# Side-chain replacements in a nanobody against a Bacillaceae nucleotidyltransferase domain protein

A surface that mixes aromatic rings, exposed backbone and charged side chains poses a chemical problem: a binder must cover the nonpolar parts without stranding polar groups away from water. Here that surface belongs to a nucleotidyltransferase domain-containing protein from Bacillaceae, and the binder is a nanobody.

Target sequence: MATTTDTIFREIKQYVQFVHGGMTVEKVILFGSYANGTATTDSDVDIAIVSPNFGKAPLMEKLDLYGWLHDASVRVLLQPFPFGSEEFKHTDDFFINEIKKTGADITYLLEQ

Starting nanobody: EVQLVESGGGLVQAGGSLRLSCAASGFELDNISMYWYRQAPGKEREWVAAIISGVLTDYADSVKGRFTISRDNSKNTVYLQMNSLKPEDTAVYYCNVDDLSPWDDDDDYWGQGTQVTVSS

This is the structural model for those sequences.
Amino acid sequence: MATTTDTIFREIKQYVQFVHGGMTVEKVILFGSYANGTATTDSDVDIAIVSPNFGKAPLMEKLDLYGWLHDASVRVLLQPFPFGSEEFKHTDDFFINEIKKTGADITYLLEQ
Amino acid sequence: EVQLVESGGGLVQAGGSLRLSCAASGFELDNISMYWYRQAPGKEREWVAAIISGVLTDYADSVKGRFTISRDNSKNTVYLQMNSLKPEDTAVYYCNVDDLSPWDDDDDYWGQGTQVTVSS
């Protein structure tokens, strides 16, 4: 019997492996309601995609990530957020800091 | 001092079971993600199982249905229950913590590993 959690990880894996096939993915971080245990079946699955290829054109980078959602046939409410590697490492940005404090590293999904 | 110590490895016949332990010291497990990896001779280290934010579990396809990751916060210990063991499960098993906060510090800690050998 598959659980909602099992489906979520399967679809995240499918998506991030697809993205990694098209660009360098350094880190994948699950955050938001799924990371803190408050998710419902209608909750977004929030993931941060950290890449040396991001950080210069955030709007276009997000549109690219959305295009890959369609191409990867992902059905869950996945919300990908692009971050540059330097941006993610050296910022006082409140949002990035919350991701670091409350998020869970799921980069291992690239290895399957 | 942060320290991870694996134990529970050994020699077992195919079809058998083992329970690995990863005792953590120097930090509390609450809401921290913990991972099991393994490395067979001559092969690259591969991910086996994760307990994400202390509650969500995920497994490599090769072990799904046979292995179970769990934790006991009162003992500050993460476990890997391995059932229906196969010779291809033979490897050194490592536990790992990867604390994202703070990001720019090197908080990636590994244990020394415990050998699991599955004979046919």

All structures and changes in binding come from calculation, not experiment. Numbering is sequential along each chain, and residues belong to the nanobody unless assigned to the target. Each variant is built on and compared with the current lead, initially the starting nanobody.

## 1. Replacements in CDR1 and CDR2

With Tyr35Val, Ser53Met and Asp58Phe, predicted binding is far weaker. In the lead, Tyr35 and Ser53 hydrogen-bond to the backbone of target Asp105 and Ala35, respectively, while Asp58 bonds to target Tyr108. The nonpolar replacements cannot form these bonds, but the variant yields no reliable structure to show which loss matters.

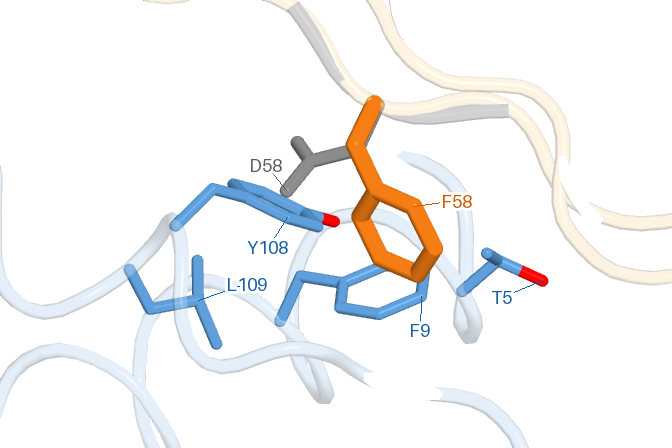
Asp58Phe overlaid on the lead's pose near target Phe9 and Tyr108, with the old side chain gray, the new orange and target residues blue. Dashes in these pictures mark polar contacts in a single prediction; a bond that most other predictions lack is treated as absent in the text.

## 2. Replacements in all three CDRs

Ile32Asn, Ser53Thr and Ser101Lys leave the ranking about the same and are not kept. Position 32 makes no lasting contact. Thr53 loses the bond to target Ala35, while Lys101 bonds to the backbone of target Lys101 and Gly103, so gains may offset losses.

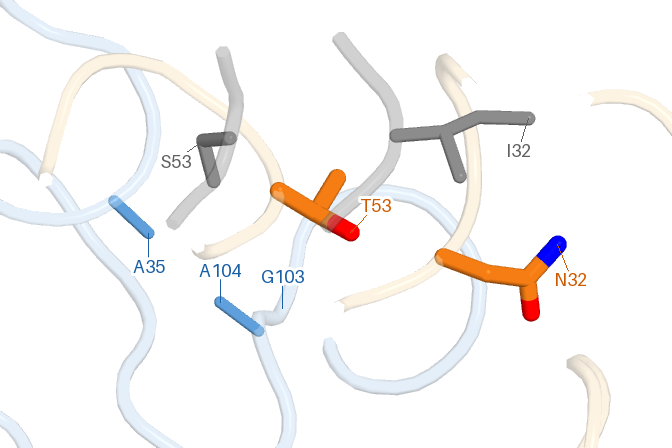
Ser53Thr and Ile32Asn, with target Ala35, Gly103 and Ala104.

## 3. Replacements in CDR2 and CDR3

The variant carrying Ser53Ile, Thr57His and Asp104Asn ranks lower. Ile53 rests against target Ala35 and Ala104 but cannot hydrogen-bond through its side chain. Positions 57 and 104 make little or no contact, leaving the lost backbone bond as a plausible contributor.

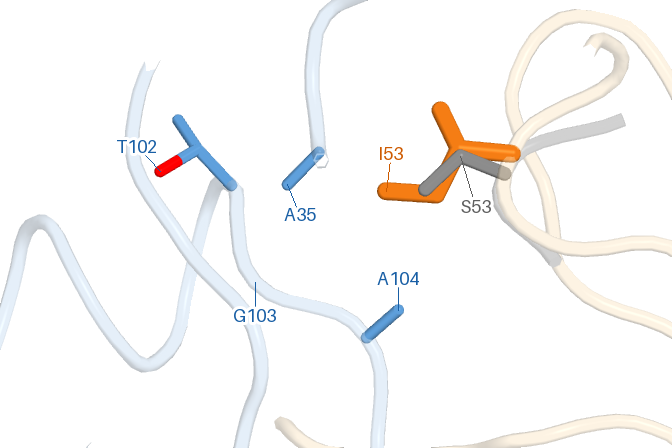
Ser53Ile beside target Ala35 and Ala104.

## 4. Replacements in all three CDRs

Together, Tyr35Met, Ser53Gly and Leu100Tyr are expected to hurt. Positions 35 and 53 both lose their bonds to the target backbone. Leu100 nestles among target Ile29, Lys100, Ala104 and Asp105, whereas the larger tyrosine only grazes that aspartate, and the nanobody shifts.

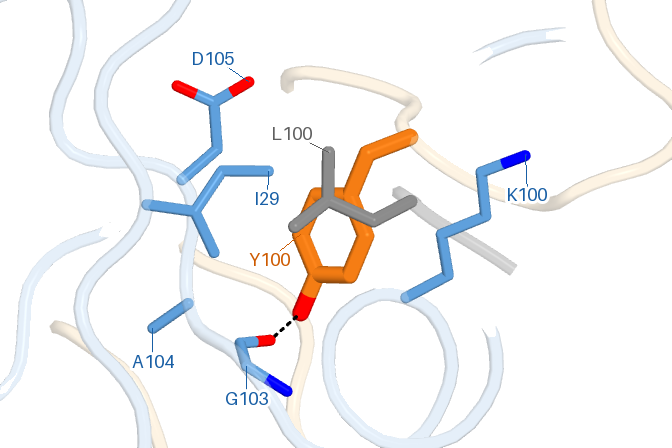
Leu100Tyr with target Ile29, Lys100 and Asp105.

## 5. Replacements in CDR2 and CDR3

Leu56Trp, Asp58Ile and Trp103Gln are strongly disfavored by the calculation, which cannot place the variant reliably. Tryptophan may crowd the site of Leu56 against target Thr5 and Phe9, and isoleucine cannot accept a hydrogen bond from target Tyr108.

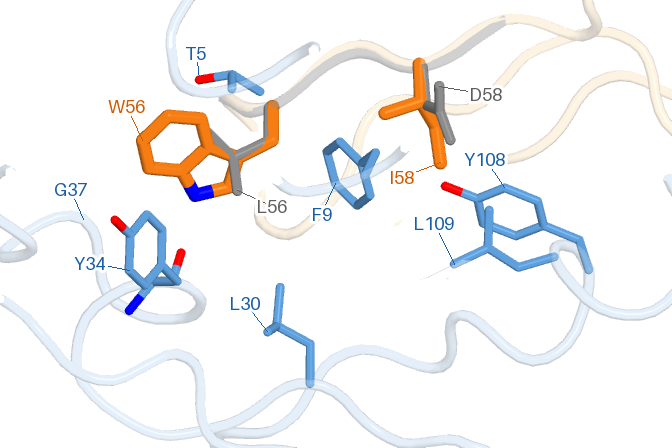
Leu56Trp and Asp58Ile overlaid on the lead's pose, with target Thr5, Phe9 and Tyr108.

## 6. Replacements in CDR3

For Asp98Tyr, Leu100Asn and Asp104Phe, the predicted effect is neutral, and the lead stands. Tyr98 gives up a salt bridge to target Lys27 but removes a negative charge beside target Asp105, possibly a compensating relief. Asn100 retains contact only with target Lys100, and position 104 remains unengaged.

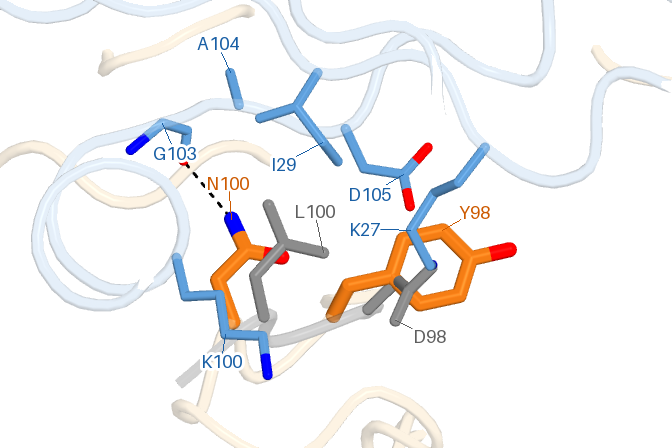
Leu100Asn and Asp98Tyr with target Lys27, Lys100 and Asp105.

## 7. Replacements in CDR2 and CDR3

Combining Ser53Tyr, Asp58Phe and Leu100Gln gives a variant that ranks far lower. Its placement is uncertain, but two small hydrogen-bonding residues become bulky rings and a nonpolar contact becomes polar, any of which could contribute.

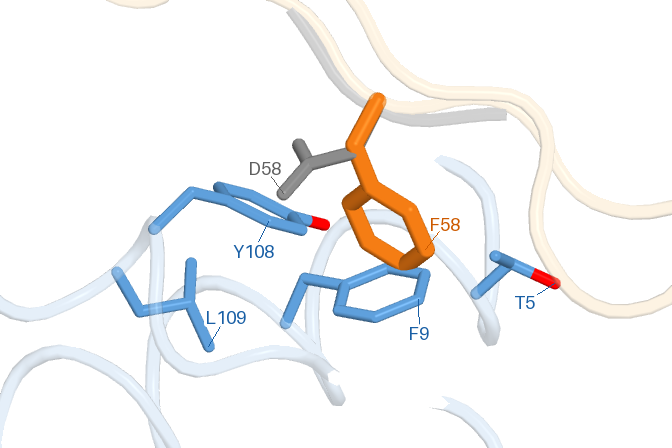
Asp58Phe overlaid on the lead's pose near target Phe9 and Tyr108.

## 8. Replacements in CDR2 and CDR3

Leu56Ala, Asp58Ser and Leu100Val make predicted binding much weaker. No dependable complex emerges. All three side chains shrink, so they may no longer reach target Phe9, Tyr108 and Ile29.

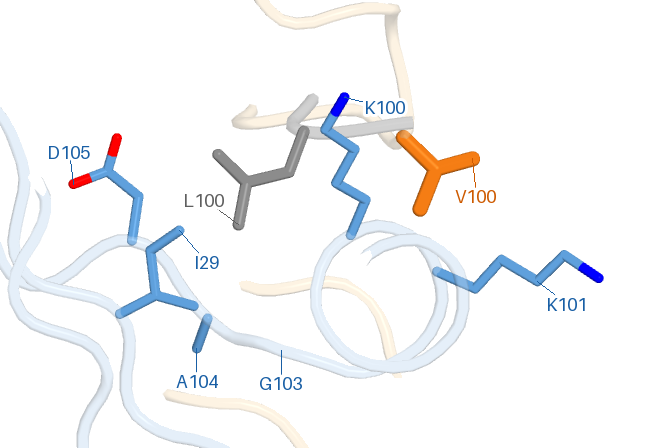
Leu100Val with target Ile29, Lys100 and Ala104.

## 9. Replacements in all three CDRs

Tyr35Asn, Thr57Trp and Asp98Asn have a negative predicted effect. The short Asn35 loses the backbone bond to target Asp105 and most contact with target Tyr108, a likely cost. Trp57 stays peripheral, and Asn98 forfeits the salt bridge to target Lys27.

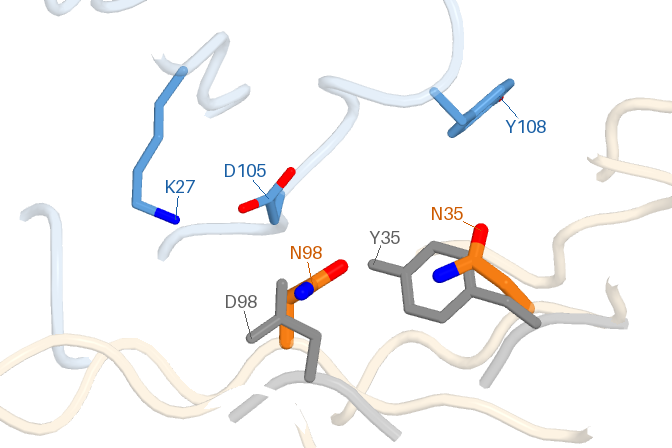
Asp98Asn and Tyr35Asn with target Lys27, Asp105 and Tyr108.

## 10. Replacements in all three CDRs

With Tyr35Ile, Asp58Gln and Leu100Ala, the design ranks far lower. Its binding geometry is unresolved, but the replacements alter two partners of target Tyr108 and trim the leucine covering target Ile29, potentially loosening both patches.

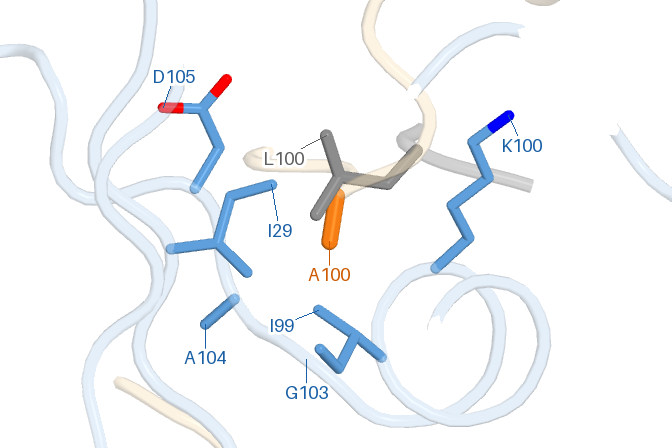
Leu100Ala with target Ile29, Lys100 and Asp105.

## 11. Replacements in CDR2 and CDR3

Ile52Tyr, Leu56Phe and Asp104Trp are expected to hurt considerably. In the lead, Ile52 and Leu56 both lie against target Phe9 on a helix. Two rings may not fit there, although no trustworthy model of the variant confirms this.

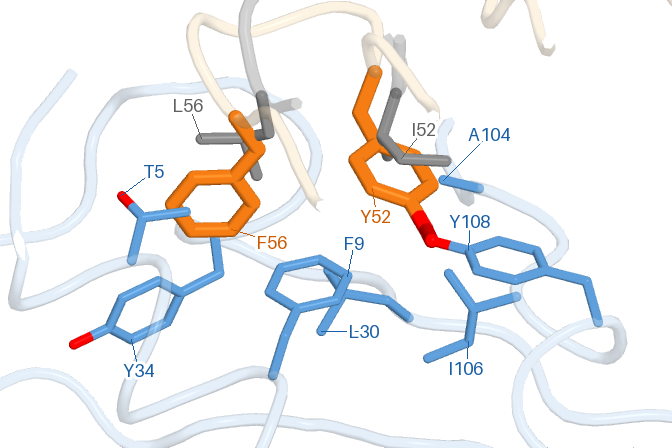
Ile52Tyr and Leu56Phe with target Thr5, Phe9 and Ile106.

## 12. Replacements in CDR2 and CDR3

The combination of Ala50Tyr, Asp98Tyr and Leu100Glu is heavily disfavored by the calculation, with no clear binding mode. Tyrosine may overfill the space where Ala50 meets target Tyr108, and Glu100 would bring negative charge near target Asp105.

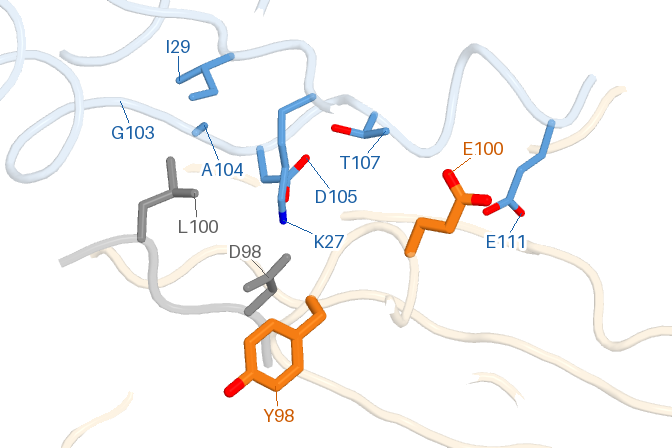
Asp98Tyr and Leu100Glu overlaid on the lead's pose, with target Lys27, Ile29 and Asp105.

## 13. Replacements in all three CDRs

With Ser33Ala, Ser53Asn and Asp98Asn, predicted binding is stronger, and this variant becomes the current lead. Ala33 settles against target Ala104, which serine only brushes. Asn53 keeps the backbone bond to target Ala35 and adds one to target Tyr34. Asn98 exchanges its salt bridge for a hydrogen bond to target Asp105, presumably easing charge repulsion. No replacement can be credited alone.

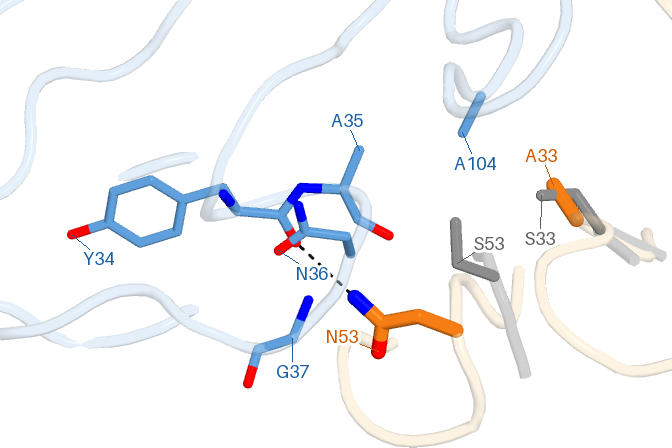
Ser53Asn and Ser33Ala with target Tyr34, Ala35 and Ala104.

## 14. Replacements in CDR1 and CDR2

The variant carrying Leu29Val, Ile32Asn and Gly54Asp ranks higher, and all three replacements are carried forward. None of these positions engages the target consistently before or after, so the contacts do not explain the gain.

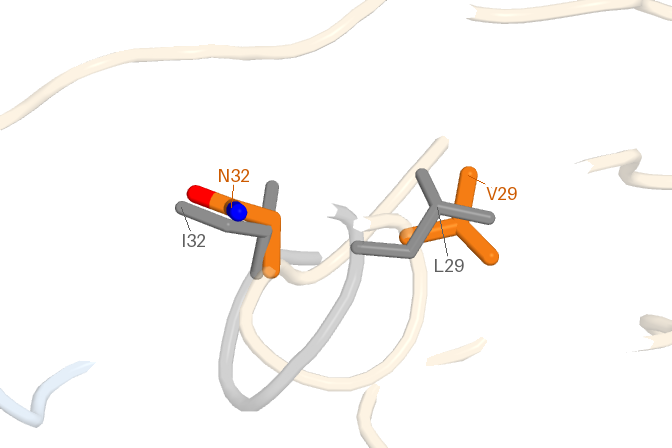
Leu29Val and Ile32Asn, with no target residue near enough to draw.

## 15. Replacements in CDR3

Asp99Phe, Pro102Gly and Asp107Tyr have a positive predicted effect and join the current lead. Tyr107 trades a salt bridge with target Lys27 for packing along that lysine and a hydrogen bond to target Asp105. This may outweigh the contacts lost by Gly102 with target Lys100 and by Asn98 with target Asp105. Phe99 has no stable target partner.

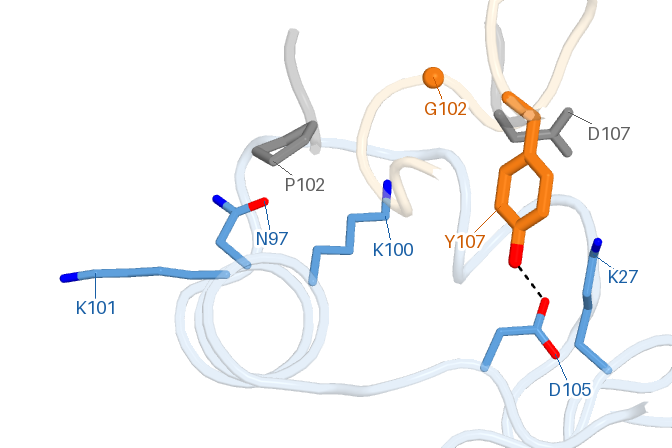
Asp107Tyr and Pro102Gly with target Lys27, Lys100 and Asp105.

## 16. Replacements in CDR2 and CDR3

Ala50Gln, Val55Phe and Leu100Phe make predicted binding far weaker. Gln50 adds hydrogen bonds to target Asp105 and Tyr108, the Phe55 backbone bonds to target Thr5, and Phe100 still meets target Ile29. However, Asp58 stops packing against target Tyr108, and Tyr107 loses its contacts. The larger residues may gain interactions by displacing more valuable ones.

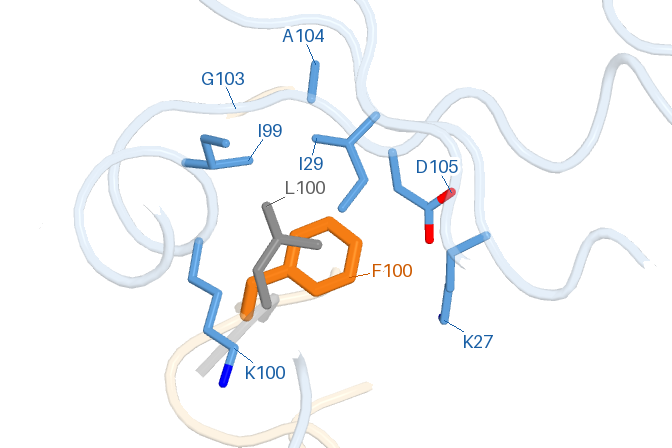
Leu100Phe with target Lys27, Ile29, Lys100 and Asp105.

## 17. Replacements in CDR1 and CDR3

With Ala33Ser, Tyr35Phe and Leu100Phe, the design ranks much lower. Contact at position 33 stays marginal. Phe35 still lies against target Tyr108 but lacks the hydroxyl that bonds to target Asp105. Tyr107 again disengages alongside Phe100, suggesting that this ring disturbs the loop's fit.

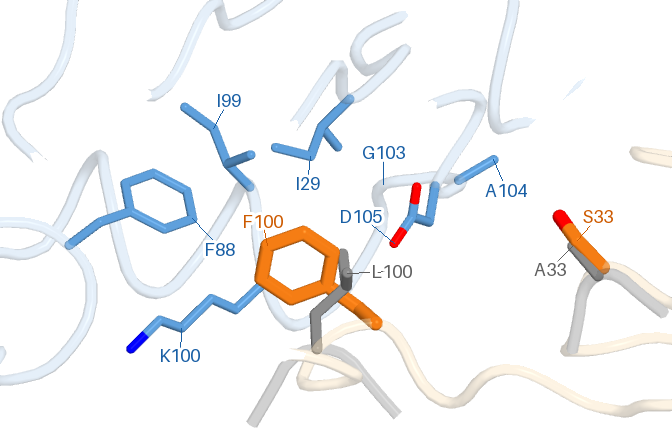
Leu100Phe and Ala33Ser with target Ile29, Phe88 and Ala104.

## 18. Replacements in CDR2 and CDR3

Asn53Thr, Asp58Glu and Ser101Thr are disfavored by the calculation. Thr53 loses the backbone bonds to target Tyr34 and Ala35. The longer Glu58 loses target Tyr108 and approaches the like-charged target Asp6. Closer contact between Thr101 and target Lys100 apparently does not compensate.

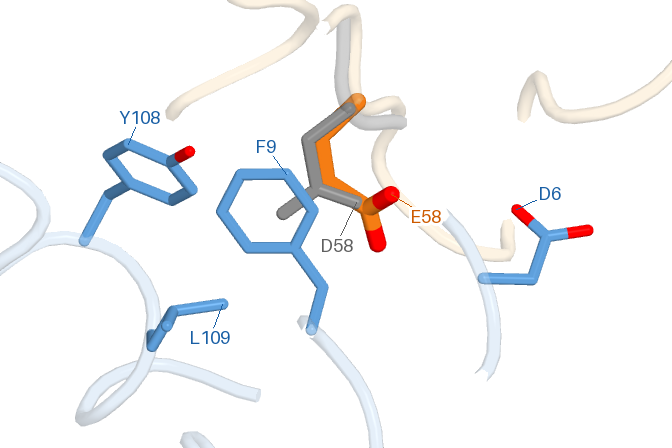
Asp58Glu with target Asp6, Phe9 and Tyr108.

## 19. Replacements in CDR3

Ser101Ala, Gly102Asp and Asp108Asn leave predicted binding essentially unchanged and are not adopted. Position 101 only skims target Lys100 in either form, and the others have no persistent contact, consistent with their tolerance of these changes.

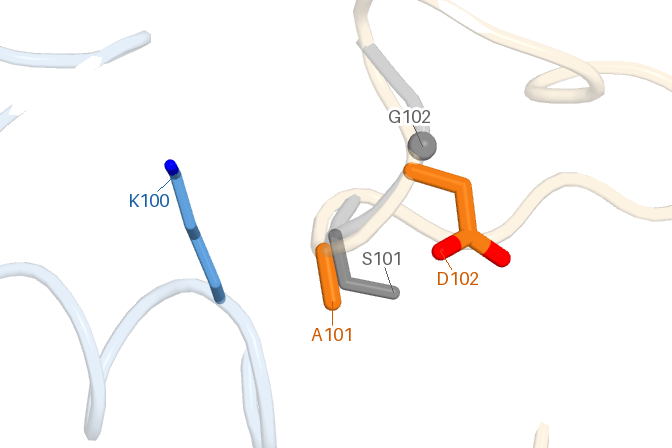
Ser101Ala and Gly102Asp with target Lys100.

## The resulting design and what the predictions favor

Variant 15 is the best overall and ranks far higher than the start. It carries Leu29Val, Ile32Asn, Ser33Ala, Ser53Asn, Gly54Asp, Asp98Asn, Asp99Phe, Pro102Gly and Asp107Tyr, and its interface is modelled with confidence.

Final nanobody: EVQLVESGGGLVQAGGSLRLSCAASGFEVDNNAMYWYRQAPGKEREWVAAIINDVLTDYADSVKGRFTISRDNSKNTVYLQMNSLKPEDTAVYYCNVNFLSGWDDDYDYWGQGTQVTVSS

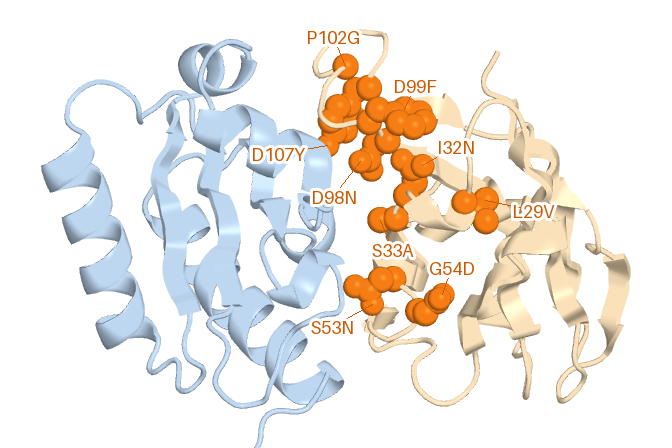
The final complex, with the target pale blue, the nanobody pale orange and side chains that differ from the start as orange spheres.

The predictions favor surrounding target Tyr108 with Tyr35, framework Trp47, a small Ala50 and a short hydrogen-bond acceptor, Asp58. Exposed target backbone suits polar groups of matching reach, namely the Tyr35 hydroxyl and Asn53 amide. Medium aliphatic residues suit positions 52, 56 and 100, facing target Ala104, Phe9 and Ile29, respectively.

Near target Lys27 and Asp105, the favored design uses neutral Asn98 and Tyr107. Trp103 covers target Val50 and Phe88, while Asp61, Lys64 and Asp104 pair with target Lys13, Asp6 and Lys89.

Because replacements come in groups, single-position preferences remain inferences. With that limit, the predictions argue against replacing Tyr35 or Asp58, adding rings at positions 50, 52, 56 or 100, and placing acidic groups beside target Asp6 or Asp105.